# A helical minibinder on the FAD assembly factor SdhE

Target, SdhE from Burkholderiales: MTPPAAPSALPPQGGAPSGPAEPDPRRLLGSTDLSRLKWRCRRGLLENDLFIERFFQRHEASLTNRHADGMAVLMDLADNDLLDLLLCRREPEGELHRPEVIEVLGMLRARPPASAPAAP
Starting binder, 67 residues: SGDDDEERRRERRYYEILLELLEESIPILREELRRPGIDDDERRYLRRRLERAEELLRELERRMNRQ

This is the structural model for those sequences.
Amino acid sequence: MTPPAAPSALPPQGGAPSGPAEPDPRRLLGSTDLSRLKWRCRRGLLENDLFIERFFQRHEASLTNRHADGMAVLMDLADNDLLDLLLCRREPEGELHRPEVIEVLGMLRARPPASAPAAP
Amino acid sequence: SGDDDEERRRERRYYEILLELLEESIPILREELRRPGIDDDERRYLRRRLERAEELLRELERRMNRQ
């Protein structure tokens, strides 16, 4: 059982950006791309799915192509490896030490913004 | 041993992270279940998810209180 294949998310390295062929990393995901990302992010381990659902609930209106790229990297991990990162048992290293991965991992880990804490 | 104490502290930290996640997720799931226009498949999915989340919350609270 495999999720549908996502389009390649490997942007070209270096050089001046030009041409409309490459997705702008700051552009908001359209509804089709957002739905595809949500489908790709479905897991089988409850804890992972709850982190991911919270992430989308909090952030989906502001997700960009860069966020989708970072999520895709994390979603290639096995469930237990992803959970270790989400629980802060490990920090992103090696292939995971990428700015887009670090950004979305922080968003996955974060509690609601501190400006409205209701809990003690 | 210090390793046993450190493992206990790490385990408690992991429970605390999951507890915070569940305290945030469960109200969201309940709100989504109340959304007007929710279709039957989505309602079934969310209800099942909420049920499992509430079970995990009870288990974590039990483990945290035993410590």

## The site

SdhE is a small protein that helps attach the FAD cofactor to succinate dehydrogenase. The binder lays two helices against it. The target's site combines a greasy strip (L46, L50, F51, L87) with charged residues of both signs: E47, D49 and E53 on the acidic side, and R42, R54, R58, R89 and R111 on the basic side.

In the starting design, binder helix 1 supplies Y14, I17, L18, L21, L22, E24 and I28. Its aliphatic side chains cover L50, F51 and L87, while E24 pairs with R54. Binder helix 2 supplies R49, R52 and L56, with R49 bridging to D49 and E53 and L56 resting on L46 and E47. Structures and binding effects here are all computational predictions; no experiment was used to check them.

## The greasy strip and the start of helix 2

The first design carries I17F and A53V on the binder: predicted binding is far down vs. the working design, which stays as it was. I17 sits in the middle of helix 1, against the target's F51 and L87, and A53 lies on helix 2 with only light contact to L46 and L50. With both side chains enlarged, the model no longer settles on a reliable placement, so there are no new contacts to read. Phenylalanine's bulk may be hard to fit at position 17, but the pair was not separated.

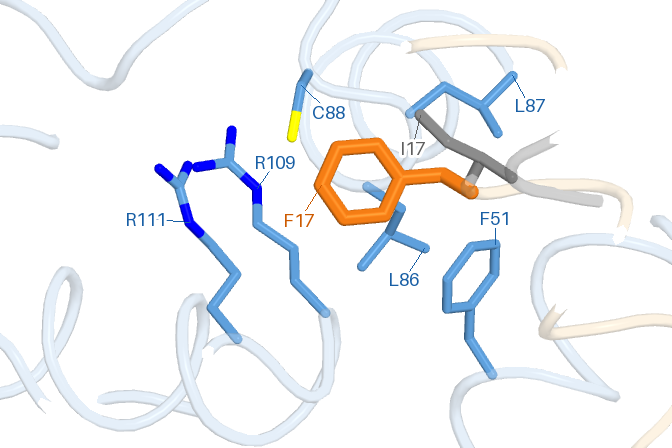
Close-up of I17F on the binder, with the old side chain gray, the new one orange and target residues including F51, L87 and R111 blue. Dashes in these pictures mark polar contacts in a single prediction; some don't hold up in repeat predictions, and the text doesn't count them.

Binding was evaluated computationally for E32R with L56F, a pair that is predicted to hurt binding badly, so neither substitution is kept. Binder E32, near the end of helix 1, only grazes the target's Q57. L56, on helix 2, covers L46 and E47. Again the modelled complex has no dependable pose. The larger ring at position 56 may not fit where leucine did, though the charge reversal at position 32 could also contribute.

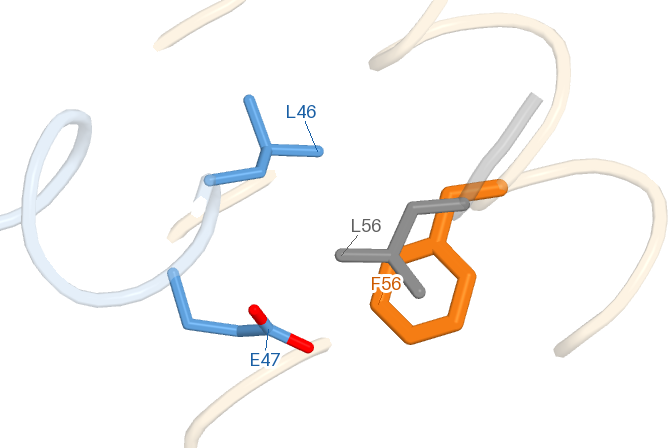
Close-up of L56F, laid onto the earlier design's pose, with the target's L46 and E47.

There is reason to expect that D39G together with Y45R makes binding to the target stronger, by a plain margin in the prediction, and both substitutions are carried forward. D39 is in the loop between the binder's helices and has no steady contact with the target before or after the change. Y45, early in helix 2, lightly touches R42 and E53; as arginine it sits near R42, a like charge. Binder R49 also gives up some packing against E53. None of this accounts for the gain, which the contacts leave unexplained.

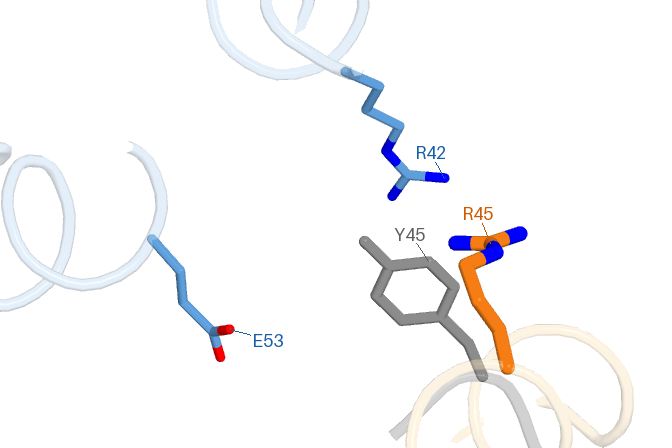
Close-up of Y45R on the binder, with the target's R42 and E53.

## The arginine patch and the L46 contact

Binding was evaluated in the model for E24L with S25G, which is predicted to hurt binding severely; the working design is unchanged. Binder E24 forms salt bridges with the target's R54 and R58, and its neighbor S25 lightly contacts L50. No trustworthy pose remains after the change. A likely contributor is that leucine has no charge to offer two arginines, although the glycine came along with it and may matter too.

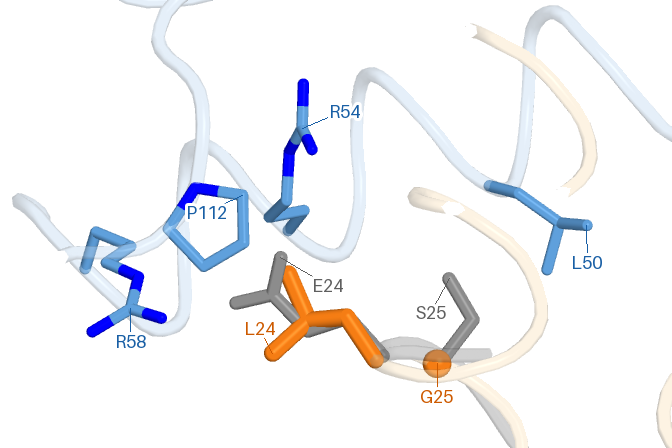
Close-up of E24L and S25G, laid onto the earlier design's pose, with the target's L50, R54, R58 and P112.

There is reason to expect that A53G combined with L56E makes binding much weaker, and the prediction sends both substitutions back. On binder helix 2, A53 makes slight contact with L46 and L50, while L56 lies against L46 and E47. The model loses its confident placement here as well. Glutamate at position 56 would put a negative charge beside the target's own E47 and a polar group on L46, a plausible source of trouble, but the glycine's share is unknown.

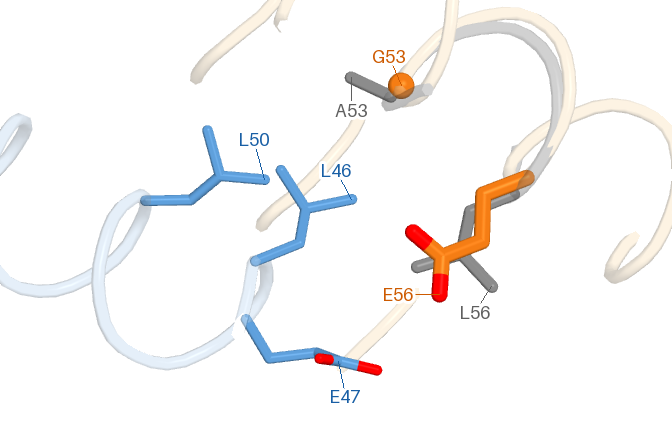
Close-up of L56E and A53G, laid onto the earlier design's pose, with the target's L46, E47 and L50.

## The R89 corner and the helix 1 to helix 2 face

Y14E and Y15N on the binder: predicted binding is plainly up vs. the working design, and both changes are adopted. Y14, in the first half of helix 1, lies against the target's R89. Glutamate keeps that contact and adds a salt bridge. Position 15 has no steady target contact with either residue. The simplest inference is that a negative side chain suits R89 better than an aromatic ring does, though N15 was not tested apart from it.

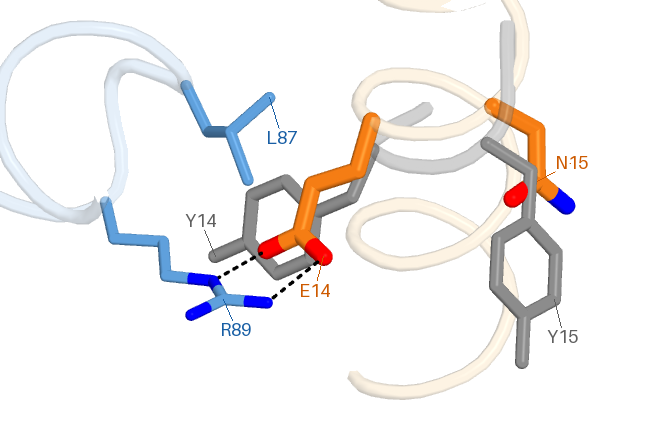
Close-up of Y14E and Y15N on the binder, with the target's L87 and R89.

Binding was evaluated by prediction for L22A with A53T, and the pair is expected to help binding clearly; it joins the working design. Both positions face the target only lightly: residue 22 on helix 1 grazes L50, and residue 53 on helix 2 grazes L46 and L50, before and after alike. The changes appear elsewhere. Binder S25 gains a hydrogen bond to E53, while I17 gives up packing on L87 and C88, R49 loses its salt bridge with D49, and R13 comes near R111, a like charge. With gains and losses mixed, the contacts do not settle why the design improves.

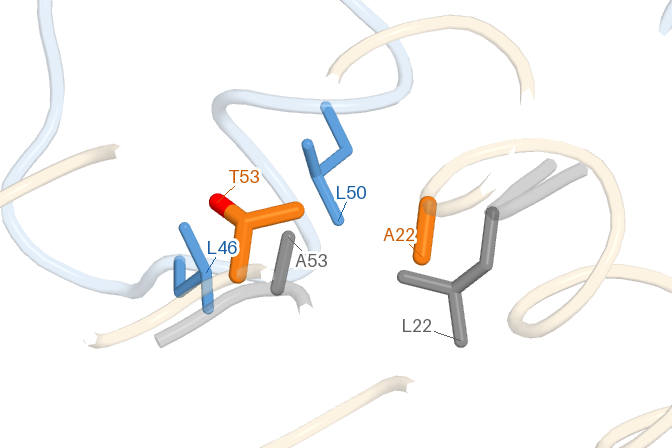
Close-up of A53T and L22A on the binder, with the target's L46 and L50.

## From F51 to the R111 loop

There is reason to expect that R13T paired with L21Y makes binding far weaker, so the prediction leaves the working design in place. On paper the contacts look richer. Binder L21 covers L50, F51 and R54; tyrosine keeps all three, reaches R111 and P112, and hydrogen-bonds to the backbone of L108 and A110. T13 removes the like charge near R111. The one listed loss is the S25 hydrogen bond to E53. The contacts do not explain so large a drop, a reminder that more contacts need not mean better predicted binding.

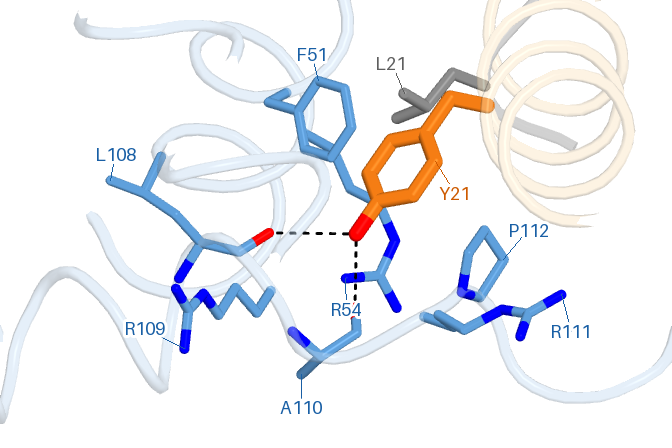
Close-up of L21Y on the binder, with target residues including F51, R54, L108, A110, R111 and P112.

R10L and L18F on the binder: predicted binding is flat vs. the working design, and neither is kept. R10 has no steady target contact, and leucine gains none. L18, in the middle of helix 1, sits on E47 and L87; phenylalanine holds both and adds L83. E20 gains contact with P112, and E14 loses packing on R89. The greasy surface seems to accept either side chain at position 18.

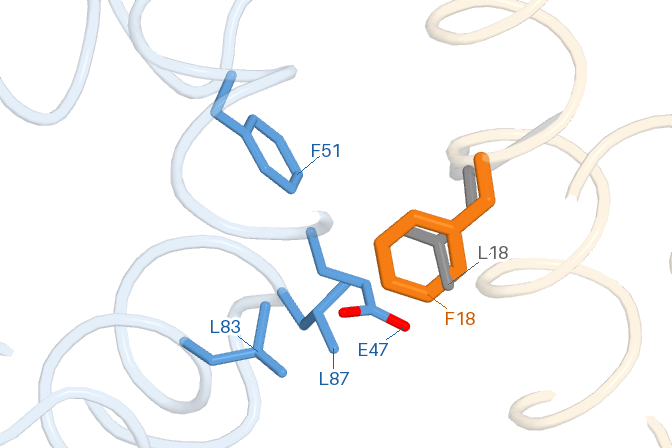
Close-up of L18F on the binder, with the target's E47, F51, L83 and L87.

## The E53 hydrogen bond and the L46 ledge

Binding was evaluated computationally for D3L with S25G, which is predicted to hurt binding, and the pair is dropped. D3, near the start of the binder, touches nothing steadily in either form. S25 hydrogen-bonds to the target's E53, and glycine, with no side chain to offer, makes no steady contact. R49 also loses its packing on L46. The missing hydrogen bond is a reasonable explanation, though D3L is not excluded.

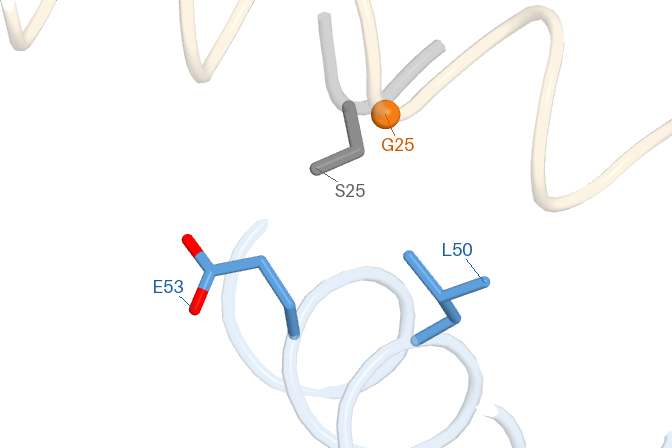
Close-up of S25G on the binder, with the target's L50 and E53.

There is reason to expect that L18I with R52K makes binding neither stronger nor weaker; with no predicted gain, the working design stands. I18 keeps E47 but loses L87. On helix 2, R52 lies along L46, and lysine only skims it. E14 also loses packing on R89. Both swaps preserve the character of the side chain, one greasy and one positive, which may be why the lost contacts cost so little.

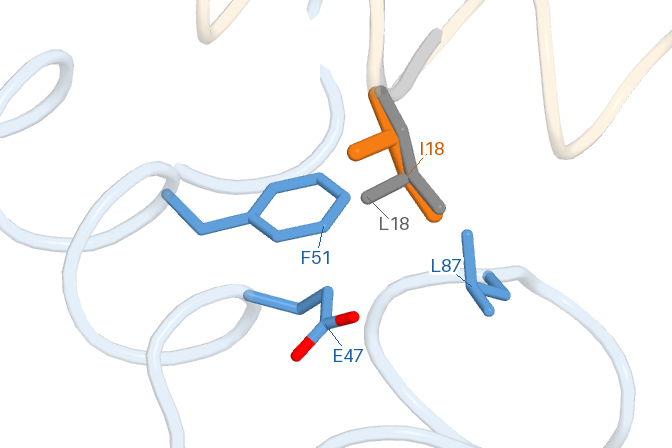
Close-up of L18I on the binder, with the target's E47, F51 and L87.

R49A and L56V on the binder: predicted binding is far down vs. the working design, and both are rejected. R49 packs against L46 and hydrogen-bonds to the backbone of D49; alanine does neither. V56 keeps only a faint touch on L46. E24 gains a salt bridge with R54, but E20 loses one with R111 and S25 loses its hydrogen bond to E53. Shortening two neighboring anchors on L46 probably weakens helix 2's hold, without showing which matters more.

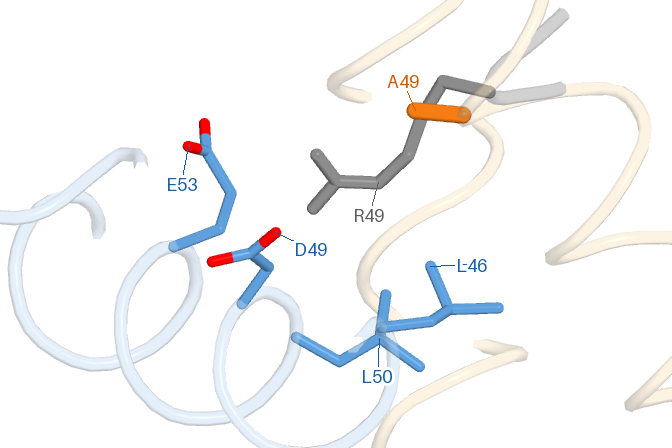
Close-up of R49A on the binder, with the target's L46, D49, L50 and E53.

## Helix 1 again, from L87 to Q57

Binding was evaluated in the model for E6Q with L18F, which is predicted neither to help nor to hurt, and the working design is retained. E6 has no steady contact in either form. F18 keeps E47 and L87 and adds F51 and L83. R49 gains a salt bridge with D49 but loses packing on L46, E14 loses packing on R89, and R10 comes near R89, a like charge. Extra greasy contact at position 18 may simply be offset by these shifts.

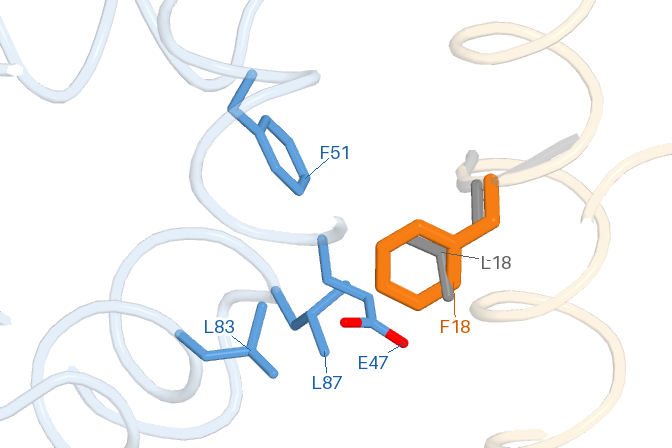
Close-up of L18F on the binder, with the target's E47, F51, L83 and L87.

There is reason to expect that R10Q with E24P makes binding weaker, and the prediction gives no cause to keep either. Q10 lightly touches R89. E24 packs against R54, while proline makes no steady contact there. E20 gains packing on R111, R13 moves away from that same arginine, and S25 loses its hydrogen bond to E53. Proline tends to disrupt a helix, which may explain the loss at this position.

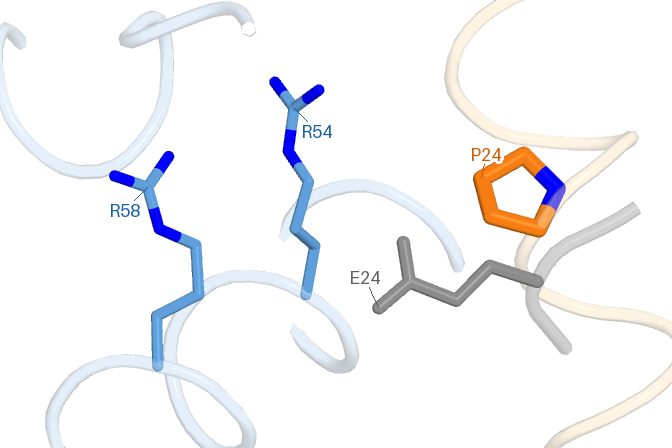
Close-up of E24P on the binder, with the target's R54 and R58.

R10K and I28K on the binder: predicted binding is flat vs. the working design, which is left alone. K10 brushes R89. I28, toward the end of helix 1, packs against Q57; lysine still does, and adds a hydrogen bond. That polar contact may make up for the lost greasy one.

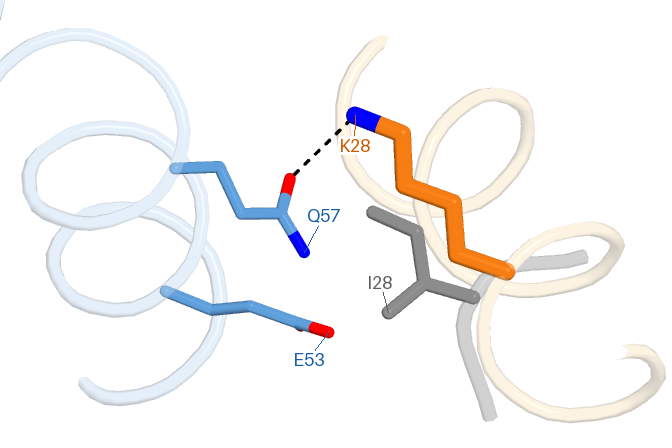
Close-up of I28K on the binder, with the target's E53 and Q57.

Binding was evaluated by prediction for R10Y with E14Q, which is expected to hurt binding badly, so both are discarded. E14 packs on L87 and R89 and forms a salt bridge with R89. Glutamine keeps a hydrogen bond and packing to R89 but loses the salt bridge and L87, while Y10 only brushes R89. E24 regains its bridge to R54, and R49 and T53 pack on L50, yet I17 loses R111 and S25 loses E53. Glutamine's missing charge is a likely part of the cost, with R10Y still a possible contributor.

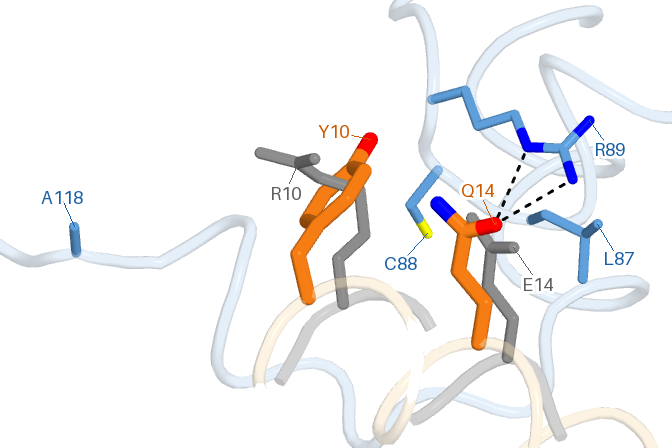
Close-up of E14Q and R10Y on the binder, with the target's L87, C88, R89 and A118.

## The final interface

The best design is the working design that carries D39G, Y45R, Y14E, Y15N, L22A and A53T. It is predicted to bind far better than the start, with a confident modelled interface.

Final binder: SGDDDEERRRERRENEILLELAEESIPILREELRRPGIGDDERRRLRRRLERTEELLRELERRMNRQ

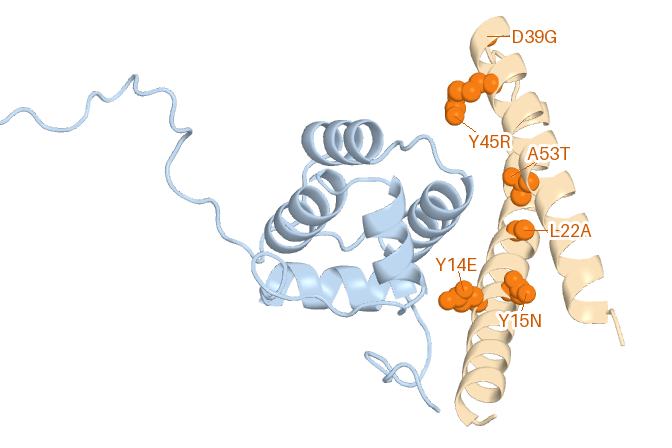
The whole final complex, with the target pale blue, the binder pale orange and the side chains that differ from the start shown as orange spheres.

## What this target wants from a binder

The predictions favor a greasy stripe on helix 1 over L50, F51 and L87. Position 18 accepts leucine, isoleucine or phenylalanine, while positions 17 and 21 are best left as isoleucine and leucine, since the larger aromatics tried there came with large losses.

Around that stripe, they favor negative side chains facing the target's arginines: glutamate at 14 for R89 and at 24 for R54. Neutral replacements at either place fared worse, always alongside a second change. Serine at 25 deserves protection, because every design that lost its hydrogen bond to E53 was predicted to be weaker, though other changes were always present.

On helix 2, arginine at 49 and leucine at 56 look like the anchors on L46 and D49. Phenylalanine, glutamate and valine at 56 all came with large losses, again in pairs. Position 52 tolerates lysine, and position 28 accepts lysine as well as isoleucine. What to avoid is extra bulk at 17, lost charge at 14 or 24, and proline within helix 1. A longer contact list alone is not a reason to prefer a design.